# Mutational analysis of a minibinder against an Ignicoccus 4VR domain protein

The target was a 4-vinyl reductase (4VR) domain-containing protein from Ignicoccus, possibly represented here by a single domain.

Target sequence: MRNSEEVERVVNETIEVIKERDVPLQSLTLAALLASLQQLGILTQGTVATLAKYFSLRIIAYMIYHKIVDMNKSVEENLMSAFKQYGFKDSEISINSKNGEVEIDIVTAKCKLCPKGVGGAELEGNACPVPYLVSYALTAMEGKTWKPELIKNGSSAKLTVVSKTGGICRMKIKRTE

The site was largely helical, combining nonpolar and aromatic target residues (L30, L37, L51, Y54, F55, I59, Y62) with basic K53 and R58, and bordered by loops.

Starting binder sequence: GFWDYVMAIAIGVVAAAATAVQELNERGGNDDDDDDYDDDDGLSPETKKVLEDHVAPAMKETDEFLEQQ

Backbone model:
Amino acid sequence: MRNSEEVERVVNETIEVIKERDVPLQSLTLAALLASLQQLGILTQGTVATLAKYFSLRIIAYMIYHKIVDMNKSVEENLMSAFKQYGFKDSEISINSKNGEVEIDIVTAKCKLCPKGVGGAELEGNACPVPYLVSYALTAMEGKTWKPELIKNGSSAKLTVVSKTGGICRMKIKRTE
Amino acid sequence: GFWDYVMAIAIGVVAAAATAVQELNERGGNDDDDDDYDDDDGLSPETKKVLEDHVAPAMKETDEFLEQQ
């Protein structure tokens, strides 16, 4: 088989993702790297958690050094500033912090970091990188351990995205200390 | 800037993780889905150690590379 049919499918699917998500090239590149790991069969919840640990600690350090985040600002302000670096708009994400819990709602169709649909990649519900990225960023900023809330959703697998109803990906990150 | 830094980190992490997974596959060790591994990611401690043993050194090398730029 010529690759022209597969290439056309990949390009067309990715064009639809770009249009719907309004995603900047750099965020698409990150999503495509994750999608490639999924297609190689190595994007699991465990590998995502590990990748997020090493990735997020370094990225948040950069953001602190360059004053993109600021220890004098609230958790909501800092996380919003960080998400905006990836191209999220105010209408696409809601962040609420209360007493050691952070709840994040992302409009599913607008998530800039999601590998689903990039080059035909699929995403079974436990490999979303965002909750782990946030947990390690919070850990670095707060000096206390934060972890994503995990729930079972009718299977033995534990999920970091608590809810996907109504076109919203809802996740929770909790301080454990 | 920011995106150059982000891409260097992302490439290093992805390459190291892929290498670690290849090693795990060569061992033939499918991890059990034990219920007592309960708080984060469903990986056995052994699998997590292999993954981190590849990723942590790769990130140290990436950090050193970026500091010398």

This 69-residue minibinder met the site with two helices joined by an acidic loop. All structures and changes in binding described here were computed, and none was verified experimentally.

## Trial 1: D41->R

Predicted binding after D41->R moved downward relative to the starting design. In the binder's loop, D41 had rested against target G46. The variant could not be placed reliably, so contacts did not explain the decline, and the mutation was dropped.

## Trial 2: M7->D and A18->V

M7->D with A18->V amounted to a predicted downgrade, and neither was kept. In the binder's first helix, M7 had packed against target T29 and L30, while A18 only grazed target I42. The new pose was uncertain, but a carboxylate plausibly suited the leucine surface less well than methionine did.

## Trial 3: V55->E

The V55->E variant was predicted to bind more weakly than the current lead and was discarded. V55, in the binder's second helix, had lain against target Y54. No dependable pose emerged, although burying a charge against that ring would probably have cost hydration and nonpolar packing.

## Trial 4: I9->L, D39->N and D40->N

With I9->L, D39->N and D40->N, the design ended up binding worse in the model and was set aside. Binder I9 had contacted target F55 and R58 from the first helix. In the loop, D39 had brushed target L150, and the D40 backbone had hydrogen-bonded to target Q45. Without a trustworthy pose, altered side-chain shape could not be separated from lost negative charge.

## Trial 5: D40->E and E52->D

The model indicated that D40->E with E52->D left binding about the same, so the current lead stood. Binder D40 had bonded to target Q45 through its backbone, while second-helix E52 had formed a salt bridge with target K53 and a hydrogen bond with target Y54. Both mutations preserved charge, which may explain the tolerance, but the new geometry was unresolved.

## Trial 6: F2->Y and L43->F

After F2->Y and L43->F, computed binding fell, and both were dropped. Binder F2 had nestled among target I59, Y62, M63 and Q85, and loop residue L43 had touched target G46. An added hydroxyl or a bulkier loop residue could have interfered, but the pose was too uncertain to tell.

## Trial 7: I9->V and D31->V

I9->V with D31->V was a predicted upgrade and became the current lead. Binder V9 kept the contacts with target F55 and R58 and added target I59. In the loop, D31 had lacked a stable partner, whereas V31 packed against target T47 and made a backbone hydrogen bond to target T44. Binder D33 also engaged target Q45, and binder V13 reached target F55. Better loop anchoring may have contributed, although neither mutation was tested alone.

## Trial 8: F2->Y and A56->R

The variant carrying F2->Y and A56->R had far weaker predicted binding than the current lead and was rejected. Binder F2 had occupied its largely nonpolar pocket, now including target Y86, and second-helix A56 had adjoined target Y54. Added polarity in the pocket or crowding by arginine were possible causes, with no reliable pose to distinguish them.

## Trial 9: V55->L

With V55->L, the design bound far better in the model and became the current lead. Binder V55 had reached only target Y54, whereas L55 spanned target L51 and Y54. Binder L43 gained contact with target T47, while binder A56 lost target Y54. The longer aliphatic side chain probably filled the space between the second helix and the target more completely.

## Trial 10: W3->Y, D41->T and L43->Y

According to the model, W3->Y, D41->T and L43->Y greatly weakened the interface, and none was retained. Binder W3 had covered target Q26, S27, L30 and Y86, of which Y3 kept only Q26. Binder position 41 made glancing contacts before and after. Binder Y43 added hydrogen bonds to target T47, but V31 lost its bond to target T44, and V6 and M7 lost target L30. The new bonds apparently failed to offset the wider rearrangement.

## Trial 11: F2->E, V14->F and A17->S

Predicted binding after F2->E, V14->F and A17->S dropped sharply, leaving the current lead unchanged. Binder E2 held only target Y62 from the former pocket, and neighbouring W3 lost target S27, L30 and Y86. Further along that helix, F14 added target S36 and S17 added target L37. Replacing a well-packed ring with a charge was a likely liability, though it was not isolated.

## Trial 12: W3->A, N25->R and V50->I

W3->A, N25->R and V50->I together gave a predicted improvement and were carried forward. Binder A3 kept only target Q26, and the first helix lost contacts with target L30 while gaining others with target L25 and Q26. Binder N25 had no steady partner, but R25 hydrogen-bonded to the backbone of target L40 and G41. Binder position 50 remained without a stable contact. Arginine's reach may have secured the far end of the first helix.

## Trial 13: V14->A, D32->K and D41->R

The variant with V14->A, D32->K and D41->R was predicted to bind on par with the current lead and was not adopted. Binder A14 kept target L33 but lost L37, and position 32 stayed unengaged. Binder R41 exchanged aspartate's contacts with target G46, A49 and Y132 for target Q45 and L150. New hydrogen bonds from binder D33 to target T44 and G46 may have helped balance the losses.

## Trial 14: V21->M and L43->F

As for V21->M with L43->F, modelled binding ended up far worse, and both were rejected. Binder M21 met target I42 as valine had. Binder F43 added target T47, but V31 lost target T44 and T47, and D41 lost target A49. The ring may have displaced an existing loop anchor, although methionine could also have contributed.

## Trial 15: V14->A and D41->R

The model suggested that V14->A with D41->R left binding essentially unchanged, and the current lead was kept. Binder A14 still touched target L33 and L37. Binder R41 preserved the backbone bond to target G46 and packing against target A49, but lost the hydrogen bond to target Y132. New bonds from binder D33 to the backbone of target Q45 and G46 perhaps compensated.

## Close-up views

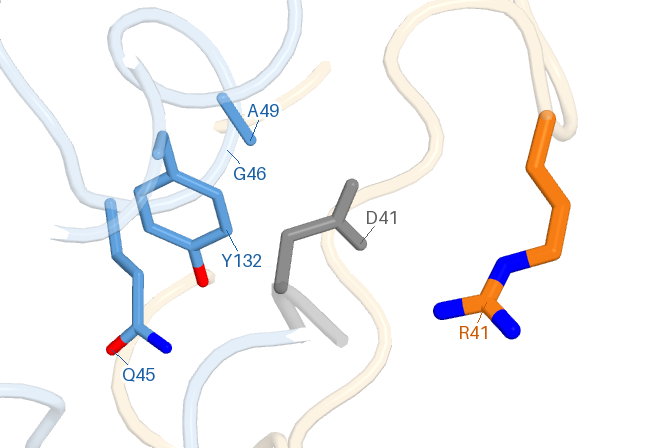
Binder D41->R laid onto the earlier pose near target Q45, G46, A49 and Y132, with the old side chain gray, the new one orange and target residues blue. In every panel, a dashed line is a polar contact in that particular model; the discussion ignores those that don't recur across predictions.



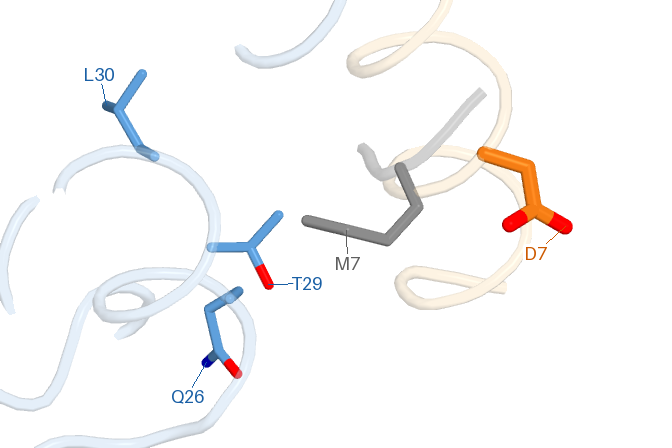
Binder M7->D beside target Q26, T29 and L30.



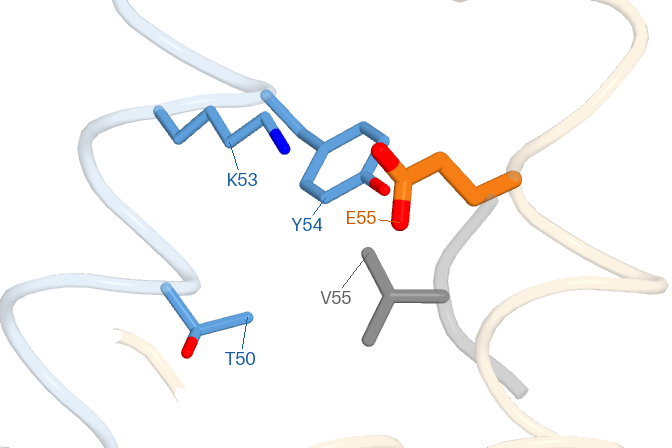
Binder V55->E laid onto the earlier pose near target T50, K53 and Y54.



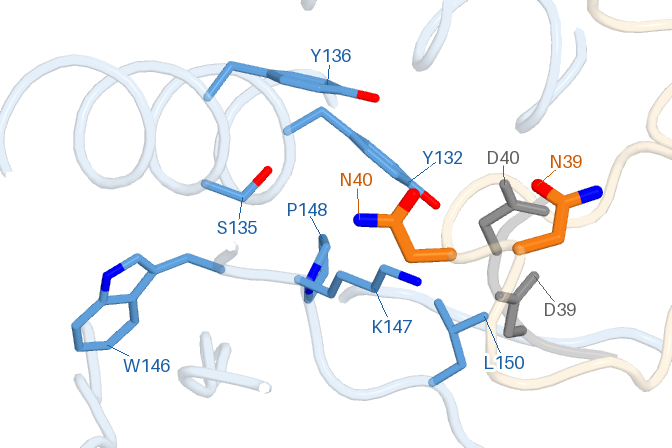
Binder D39->N and D40->N near target Y132, K147 and L150.



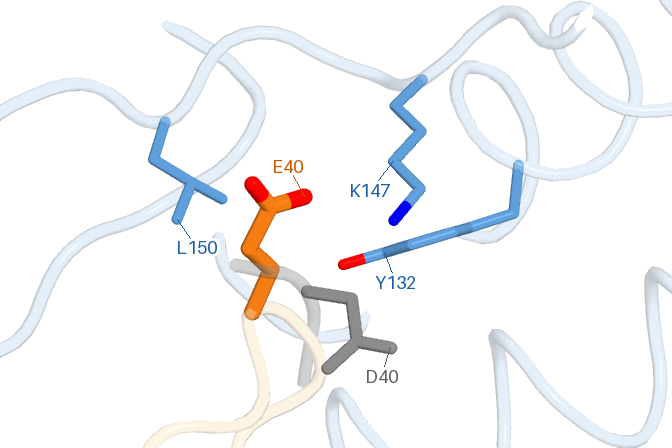
Binder D40->E with target Y132, K147 and L150.



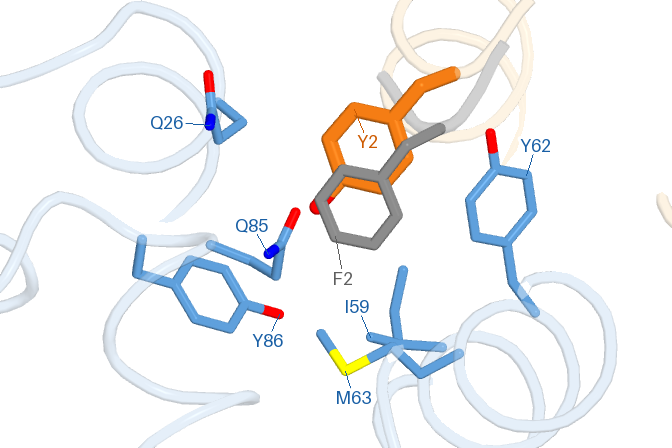
Binder F2->Y among target I59, Y62, M63 and Q85.



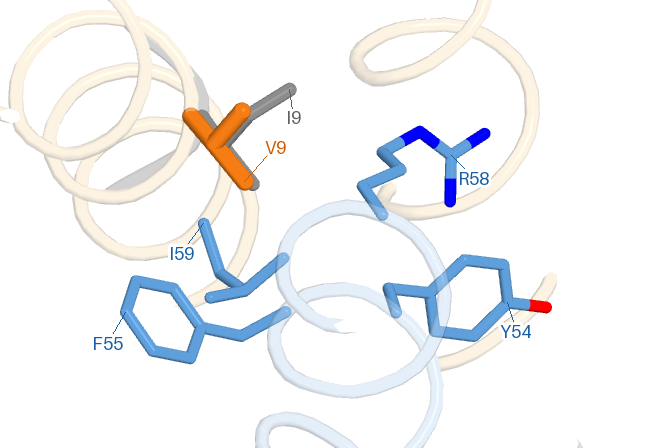
Binder I9->V beside target F55, R58 and I59.



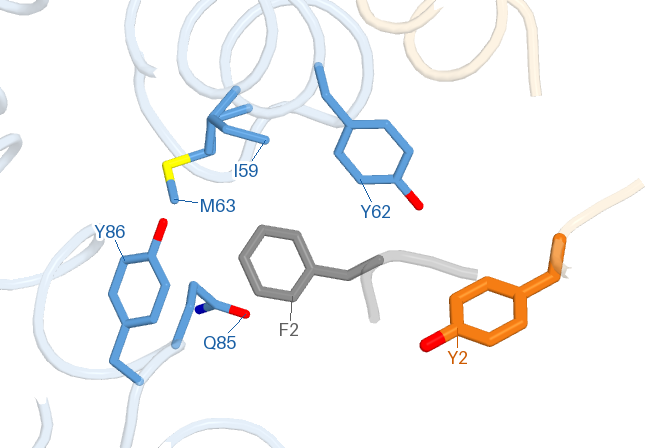
Binder F2->Y laid onto the earlier pose near target I59, Y62 and Y86.



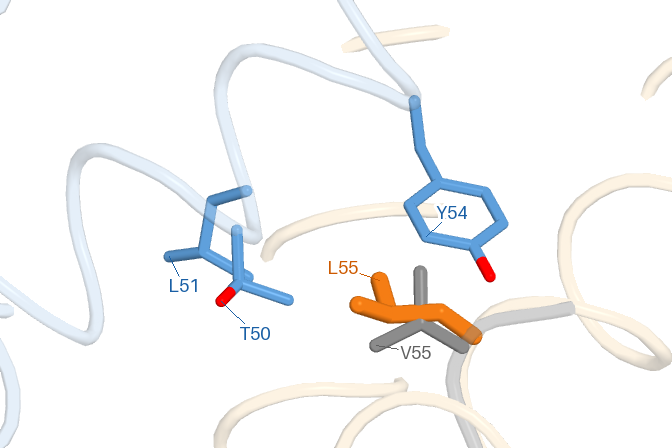
Binder V55->L with target T50, L51 and Y54.



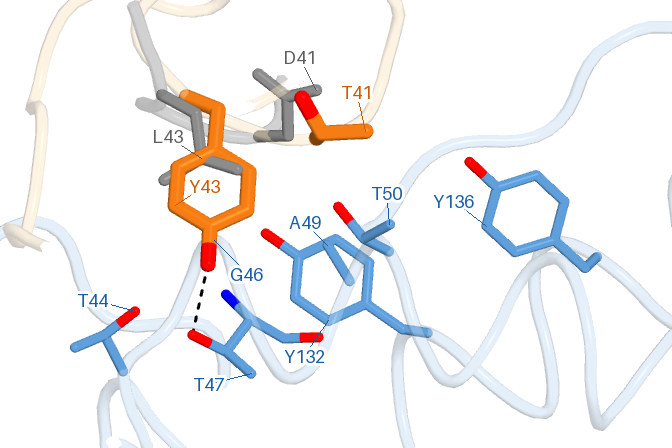
Binder L43->Y and D41->T near target G46, T47 and Y132.



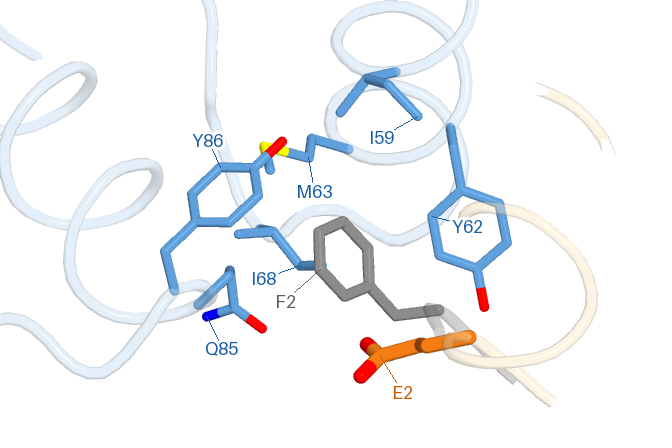
Binder F2->E near target I59, Y62 and M63.



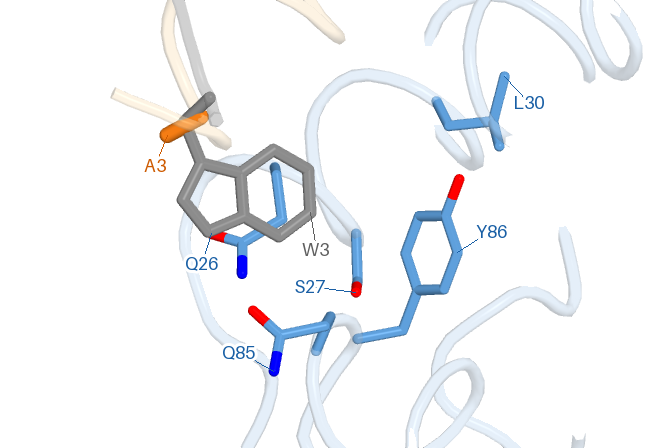
Binder W3->A beside target Q26, L30 and Y86.



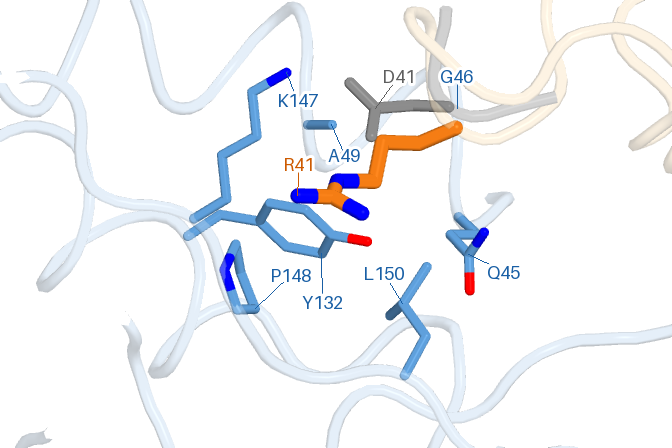
Binder D41->R from trial 13 with target Q45, Y132 and L150.



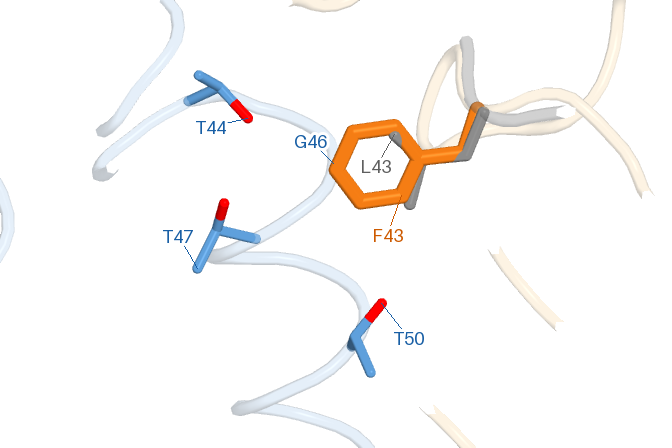
Binder L43->F near target T44, G46 and T47.



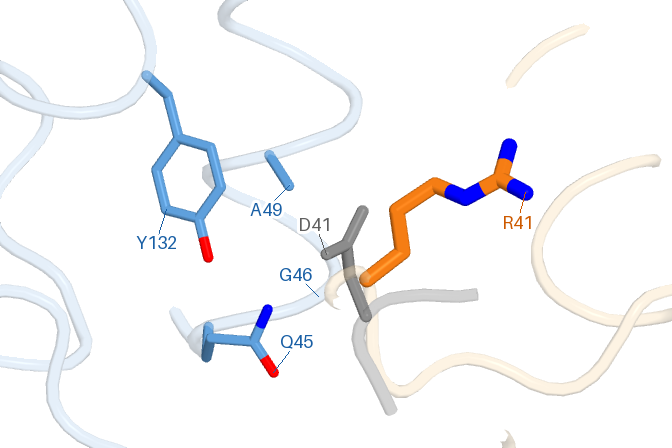
Binder D41->R from trial 15 with target G46, A49 and Y132.

## Resulting design

The best design overall carried W3->A, I9->V, N25->R, D31->V, V50->I and V55->L, and was predicted to bind far better than the start, with a confidently modelled interface.

Final binder sequence: GFADYVMAVAIGVVAAAATAVQELRERGGNVDDDDDYDDDDGLSPETKKILEDHLAPAMKETDEFLEQQ

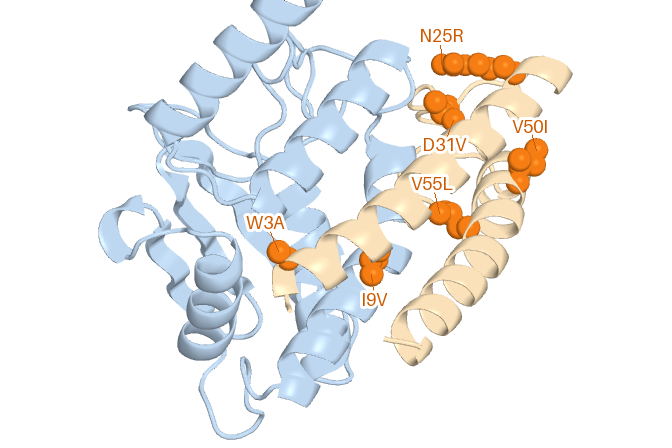
The final complex, with the target pale blue, the binder pale orange and side chains differing from the start as orange spheres.

The predictions favored a nonpolar first-helix face, with binder F2 among target I59, Y62 and M63, and V6, V9, A10 and V13 over target F55. The clearest preference was for leucine at binder position 55, against target L51 and Y54. Binder R25 and V31 added peripheral hydrogen bonds, though each arrived with other mutations. Acidic binder residues D35, D38, E52 and D63 paired with target K152, K158, K53 and R58, respectively, while tryptophan at binder position 3 was dispensable.

The predictions disfavored glutamate at binder position 55. On evidence from combined mutations only, they also argued against replacing F2 with tyrosine or glutamate, placing aspartate at position 7, or introducing an aromatic ring at position 43.